Client: The target is a type II bacterial toxin-antitoxin system ParE-like toxin domain-containing protein, with this sequence: MRLLETAKFQRLRKRLKDRQEHDALKEAVLRILEDPSAGKKLKGEFKDLLSYRFQVRGRARRLIYKRDGDTITLLSFGPRQGVYK

The starting binder is a nanobody, numbered sequentially: QVQLQESGGGLVQAGGSLRLSCAASGRTSSLNAMGWFRKAPGKEREFVAAIFLSLDIAYYADSVKGRFAFSRDNAKNTVYLQMNSLKPEDTAVYYCVAIGPSSTSVTKASGVNYWGQGTQVTVSS

The two are predicted to dock like this:
């Protein structure tokens, strides 16, 4: 098991100051580490990516990641709109 | 360029608890993860637990999940492994490990960049 972050993911994570947002992200990451297939496979130009749904105070969030064998790469997270940019 | 020093091993009866400590020194700011492996007699080194330092997420081998807990003290640059409900099959030399950013795995010994000297944990029945 290997966990990587893209530069975009690191930037988004470092901007995150709300403790509940941070804790929800950590739980989402832990869930995909325990079950890498938990995300929904994306279509089109993002077909090699997976999207894992999670919530912060009842508001929907997405965690975008890639799985290559024993490696998980974290690419982006946030509300559904704009999470792929 | 990273030195790891374990402590806290010993002899304990089944059902008991131990707390392992690992102090890291040197260029620790570049590390991706720290963790624990163990080697029992007649077995290969096996993954026990790791913490991904940037996200502060602990990940455990299935055999120890729910019994072992990882924590850290950033002021002392030290990680801890609280081992509860110990079983005879937990008997092993426990190694603190550190993993750099270019490692291929944190759950395989081949991905470990730095090894501590090891501390013996013996669990009697």
């Amino acid at each position: 098991m290997r966990l990587l972050e893209t530069a975009k993911f690191q930037r988004l994570r470092k901007r995150l100051k709300d403790r509940q947002e941070h804790d929800a992200l950590k739980e989402a990451v832990l869930r995909i580490l325990e079950d890498p297939s938990a995300g929904k496979k994306l279509k089109g130009e993002f077909k090699d990516l997976l999207s894992y749904r999670f919530q912060v105070r009842g508001r929907a969030r997405r965690l975008i990641y890639k799985r290559d064998g024993d490696t998980i790469t974290l690419l982006s997270f946030g509300p559904r709109q704009g999470v792929y940019k | 360029q990273v030195q790891l020093q374990e402590s806290g091993g010993g002899l304990v009866q089944a059902g008991g608890s131990l707390r392992l400590s690992c102090a890291a020194s040197g260029r620790t700011s570049s590390l991706n993860a720290m963790g624990w492996f163990r080697k029992a007699p007649g077995k290969e080194r096996e993954f026990v637990a790791a913490i991904f330092l940037s996200l502060d997420i602990a990940y455990y081998a299935d055999s120890v999940k729910g019994r072992f807990a990882f924590s850290r003290d950033n002021a002392k640059n030290t990680v801890y492994l609280q081992m509860n409900s110990l079983k005879p099959e937990d008997t092993a030399v426990y190694y603190c490990v550190a993993i750099g950013p270019s490692s291929t795995s944190v759950t395989k010994a081949s991905g470990v960049n730095y090894w501590g000297q090891g501390t013996q944990v013996t669990v009697s029945s």

Consultant: All the structures and binding outcomes here are computed, not measured.

Client: What happens to affinity when L55I is introduced into the binder?

Consultant: Predicted affinity rises. In CDR2, L55 lies against the target's L3, E5 and R13. Isoleucine keeps R13 and trades the others for V29, while the binder's I57 loses touch with target L30. Branching nearer the backbone may suit this hydrophobic spot better. This variant becomes the parent for the next step.

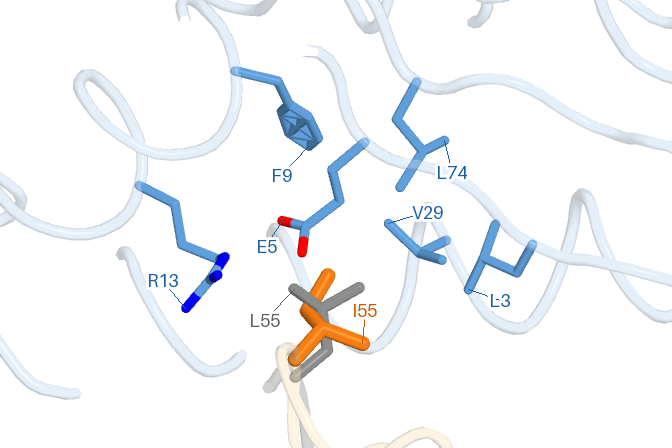
L55I near target L3, E5, R13 and V29, with the old side chain gray, the new one orange and target residues blue. Here and below, any dashes link polar atoms that lie close in one sampled model; the description keeps to bonds found in a majority of the models.

Client: How would you characterise the outcome of S54Y?

Consultant: Binding is predicted to be greatly impaired. S54, in CDR2, hydrogen-bonds to the target's E5 and R13. Tyrosine rests against both and bonds to the target's L3 backbone, but of the original hydrogen bonds only the backbone link to R13 survives. A small hydroxyl seems better placed between these charged residues, so serine stays.

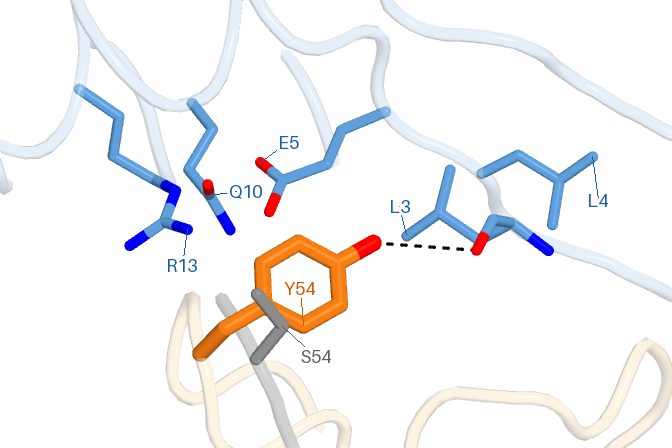
S54Y with target L3, E5 and R13.

Client: Does T104S strengthen or weaken the complex?

Consultant: Neither, in the prediction. T104, in CDR3, only grazes the target's M1, R2 and D70, and serine just brushes R2. The missing methyl group apparently contributes little, and the parent is retained.

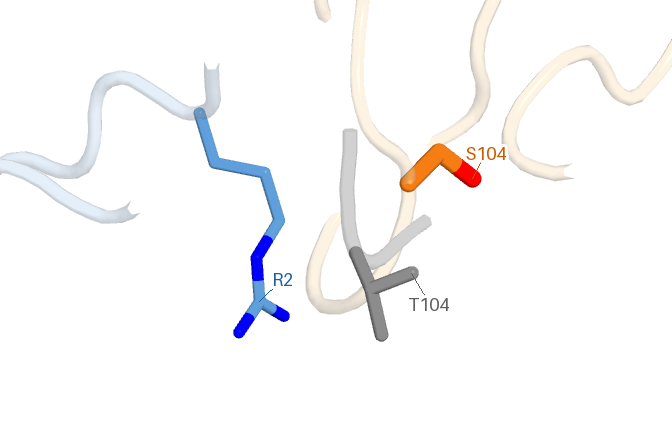
T104S beside target R2, with the old binder overlaid on the new pose.

Client: Would T104I be worth keeping?

Consultant: No, predicted binding declines. Isoleucine skims the same target residues as threonine, so the extra hydrophobic bulk finds no real partner. Elsewhere, the binder's S54 loses a hydrogen bond to target R13, which may contribute.

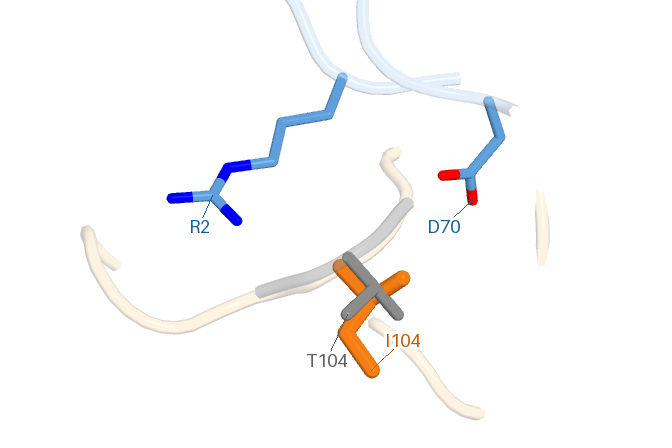
T104I near target R2 and D70.

Client: How would S54W change engagement with the target?

Consultant: It sharply weakens modelled engagement and is dropped. Tryptophan leans on the target's F9 and R13, serine's hydrogen bonds disappear, and the binder sits differently. Together with tyrosine, this suggests that a large ring cannot replace the small polar side chain here.

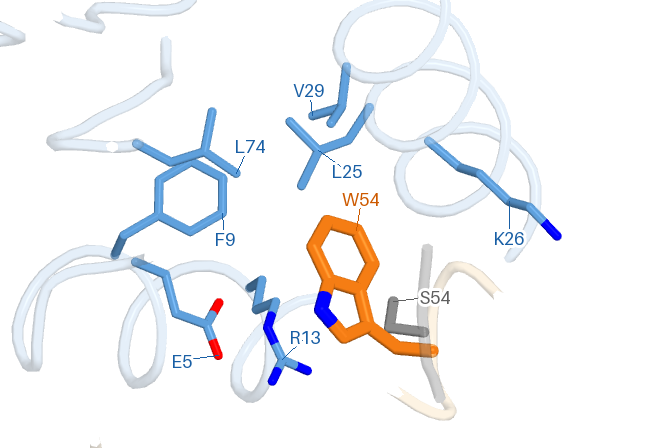
S54W near target E5, F9 and R13, with the old binder overlaid on the new pose.

Client: What happens to affinity with T104W?

Consultant: Predicted affinity holds steady. Where threonine was peripheral, tryptophan settles against the target's hydrophobic M1, L3 and L33. The binder's pose changes too, however, so these contacts are not simply added to the old interface. The parent keeps threonine.

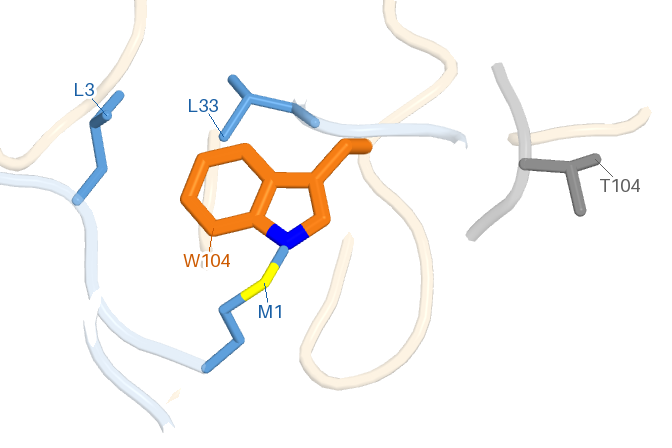
T104W with target M1, L3 and L33, the old binder overlaid on the new pose.

Client: What is the binding outcome of F52V?

Consultant: Severely impaired binding is predicted, so it is discarded. F52, in CDR2, covers the target's M1, L3 and L33. With valine, no reliable arrangement of the complex emerges. It is also hydrophobic, but probably too small to replace the ring across that patch.

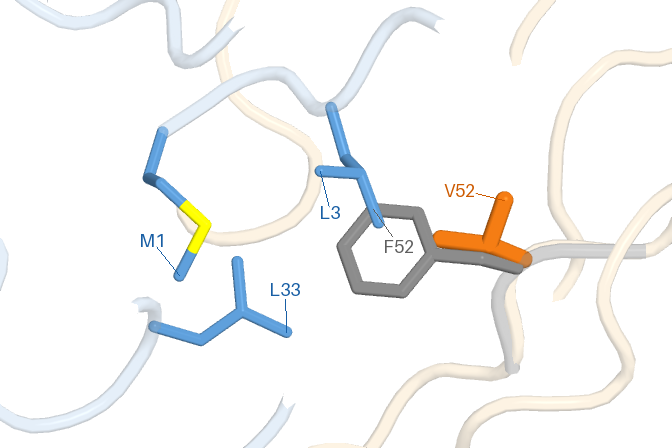
F52V near target M1, L3 and L33, with the variant overlaid on the earlier pose.

Client: Does T104M make the complex stronger or weaker?

Consultant: Weaker, as modelled, so the parent stands. Threonine's light contact with target D70 goes, and methionine merely skims M1 and R2. Such small contact changes do not explain the decline.

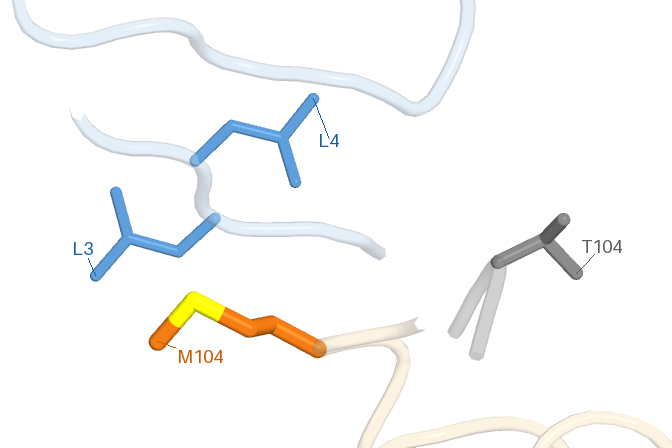
T104M near target L3 and L4, with the old binder overlaid on the new pose.

Client: If N32Y were adopted, would it help binding?

Consultant: Yes, predicted binding improves. N32, in CDR1, hardly reaches the target's R2 and L3. Tyrosine lies against both and hydrogen-bonds to the L3 backbone, while the binder's I55 gains contact with target E5. Its length and hydroxyl seem well suited to this target strand. The parent now carries N32Y+L55I.

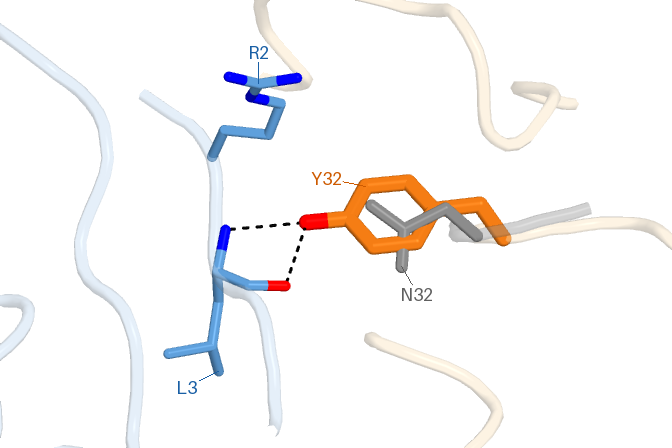
N32Y beside target R2 and L3.

Client: How would V106M affect engagement?

Consultant: It greatly weakens predicted engagement, so valine stays. V106, in CDR3, forms a backbone-to-backbone hydrogen bond with the target's M1, which methionine preserves. However, the binder's Y32 stops packing against target R2, and its T107 against M1. The longer side chain may disturb its surroundings, though these losses hardly explain so large a drop.

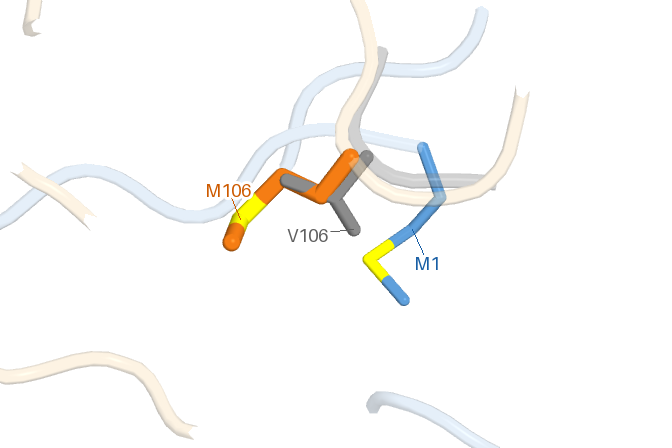
V106M beside target M1.

Client: What does T107N do to affinity?

Consultant: Affinity is predicted to stay about level. T107, in CDR3, touches the target's M1 and hydrogen-bonds to its backbone; asparagine retains just the bond. The binder's Y32 also loses packing against target R2 and L3, and F52 against M1, at surprisingly little cost. The parent is unchanged.

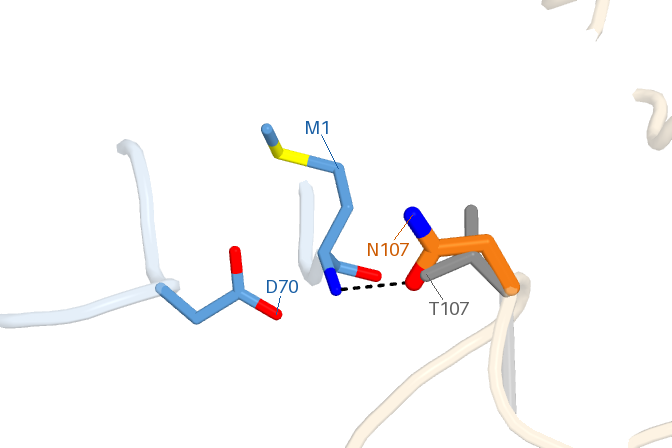
T107N near target M1 and D70.

Client: How would you describe the outcome of Y59T?

Consultant: Predicted binding is impaired, and tyrosine stays. Y59, in CDR2, spans the target's M1 and L33, whereas threonine reaches only M1. The binder's T107 also loses its hold on M1, and Y32 its packing against target R2. A short side chain probably leaves this hydrophobic surface partly uncovered.

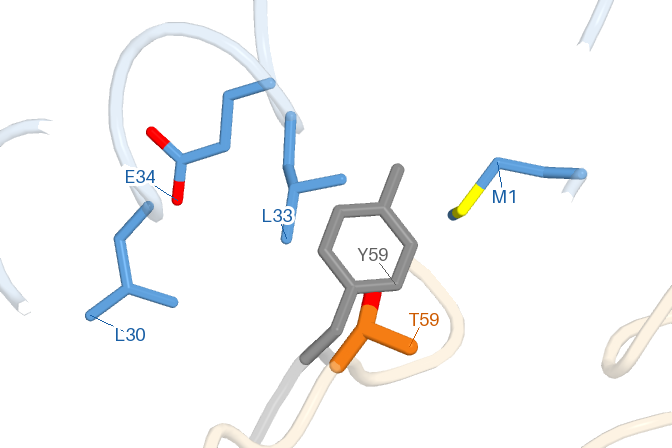
Y59T with target M1, L30, L33 and E34.

Client: Does Y59Q strengthen or weaken the complex?

Consultant: It weakens the modelled complex severely and is set aside. No dependable pose is found, so glutamine's contacts cannot be described. It is longer than threonine, but its polar amide is presumably a poor substitute for a ring against the target's M1 and L33.

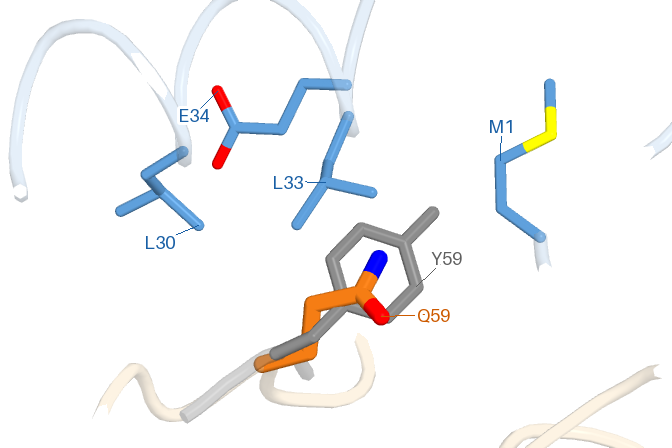
Y59Q with target M1, L30, L33 and E34.

Client: Would F52E be worth adopting?

Consultant: No, predicted binding falls steeply, and the binder's placement becomes uncertain. The mutation swaps the ring covering the target's M1, L3 and L33 for a negative charge, which would be costly to bury among nonpolar side chains.

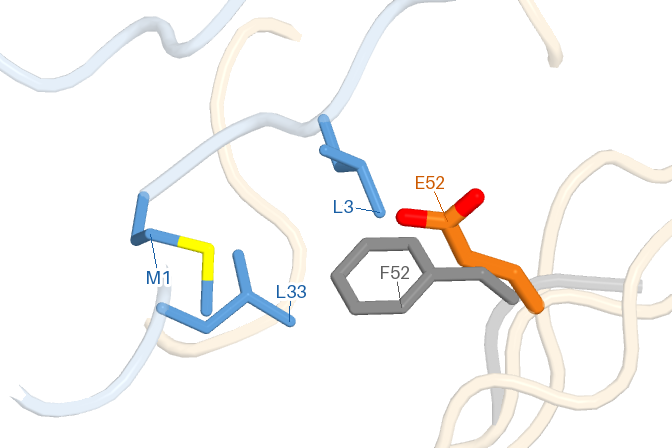
F52E near target M1, L3 and L33, with the variant overlaid on the earlier pose.

Client: How would I57V alter engagement?

Consultant: It strengthens predicted engagement. I57, in CDR2, rests on K26 and V29 of a target helix; valine keeps both and adds L30. The binder's I55 picks up target F9 and V29 while giving up E5, and T107 loses packing against M1. Removing one carbon may let the loop nestle against the helix. The parent becomes N32Y+L55I+I57V.

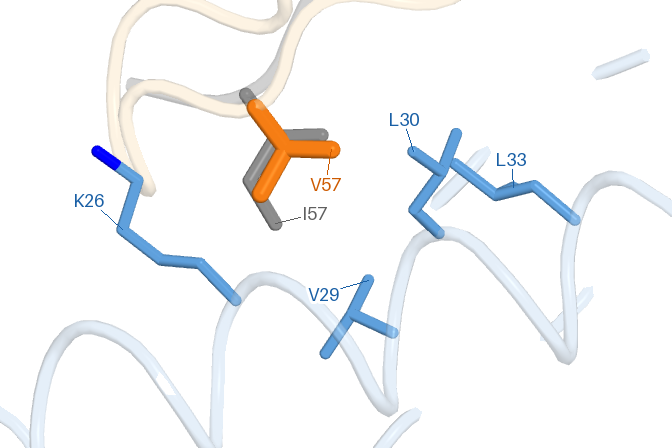
I57V with target K26, V29, L30 and L33.

Client: What happens to affinity with F52M?

Consultant: Predicted affinity falls sharply, so phenylalanine stays. In this parent the ring sits on the target's L3 and L33; methionine yields no trustworthy pose. Since even a sizeable nonpolar replacement fares badly, the ring's flat, rigid shape probably matters.

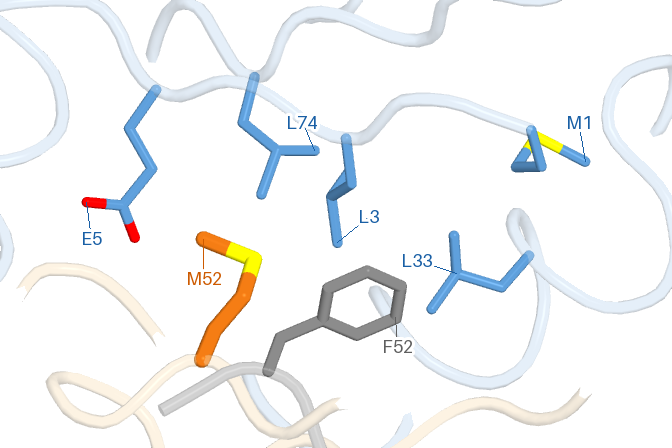
F52M near target M1, L3 and L33.

Client: How would you characterise D56N?

Consultant: Predicted binding is impaired, and aspartate is kept. D56, in CDR2, holds the target's K26 through a salt bridge and a backbone hydrogen bond. Asparagine keeps only the hydrogen bond. The two side chains are similar in shape, which points to the negative charge as the useful feature.

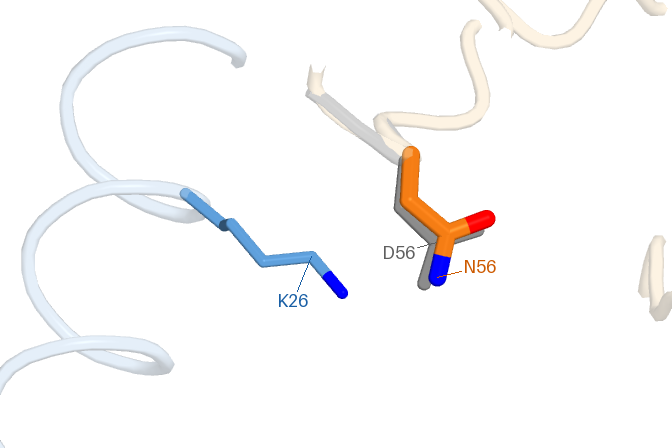
D56N beside target K26.

Client: Is the complex strengthened or weakened by Y32G?

Consultant: It is greatly weakened in the prediction, so Y32 remains. Tyrosine packs against the target's L3 and bonds to its backbone, while glycine makes no lasting contact. Other contacts shift: the binder's S54 loses a hydrogen bond to target R13, I55 trades V29 for L25, and Y59 leaves M1. New packing by the binder's D56 and V106 apparently cannot compensate.

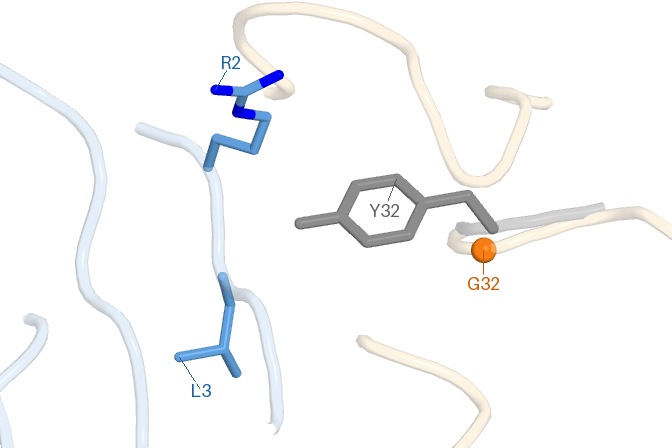
Y32G beside target R2 and L3.

Client: Would T107Y be worth keeping?

Consultant: No, predicted binding declines steeply. In this parent T107 only brushes the target's M1. Tyrosine packs against it, but the binder's Y59 loses its own contact with M1. The rings may compete for that residue, though the contacts leave the size of the drop unexplained.

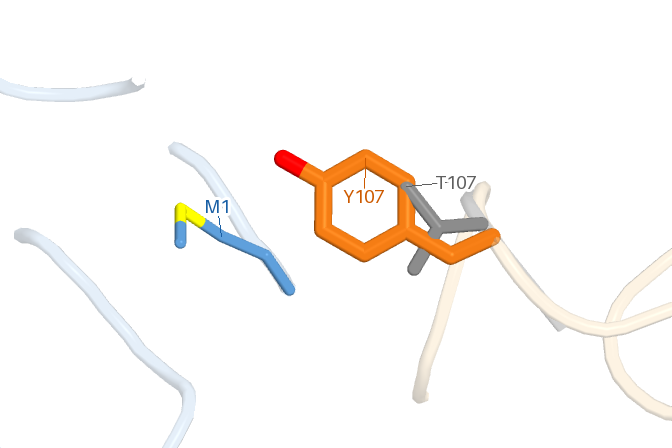
T107Y beside target M1.

Client: Which design comes out best overall?

Consultant: N32Y+L55I+I57V, which has a confidently modelled interface and is predicted to bind far better than the start: QVQLQESGGGLVQAGGSLRLSCAASGRTSSLYAMGWFRKAPGKEREFVAAIFLSIDVAYYADSVKGRFAFSRDNAKNTVYLQMNSLKPEDTAVYYCVAIGPSSTSVTKASGVNYWGQGTQVTVSS

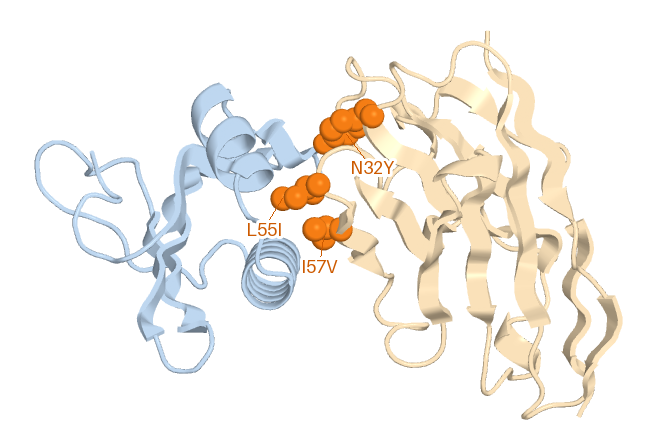
The final complex, with the target pale blue, the binder pale orange and the side chains that differ from the start as orange spheres.

Client: What does this target want from a binder?

Consultant: The predictions favor an interface carried mainly by CDR2, with aromatic rings over the target's M1, L3 and L33, supplied by the binder's F52 and Y59. CDR1's Y32 adds another ring and a hydrogen bond to the target's L3 backbone. Compact, branched hydrophobic side chains do well nearby: I55 against the target's F9, R13 and V29, and V57 against its K26, V29 and L30.

Among polar contacts, they favor a small hydroxyl at binder position 54 for target E5 and R13, and a negative charge at 56 for target K26. The binder's framework K65 pairs with target E34, and CDR3's S105 and V106 bond to the target's M1 backbone, although K65 and S105 are untested.

The predictions argue against removing the rings at binder positions 32, 52 and 59, neutralising 56, or putting bulky side chains at 54, 106 and 107. Position 104 tolerates some changes, but none tried improves predicted binding.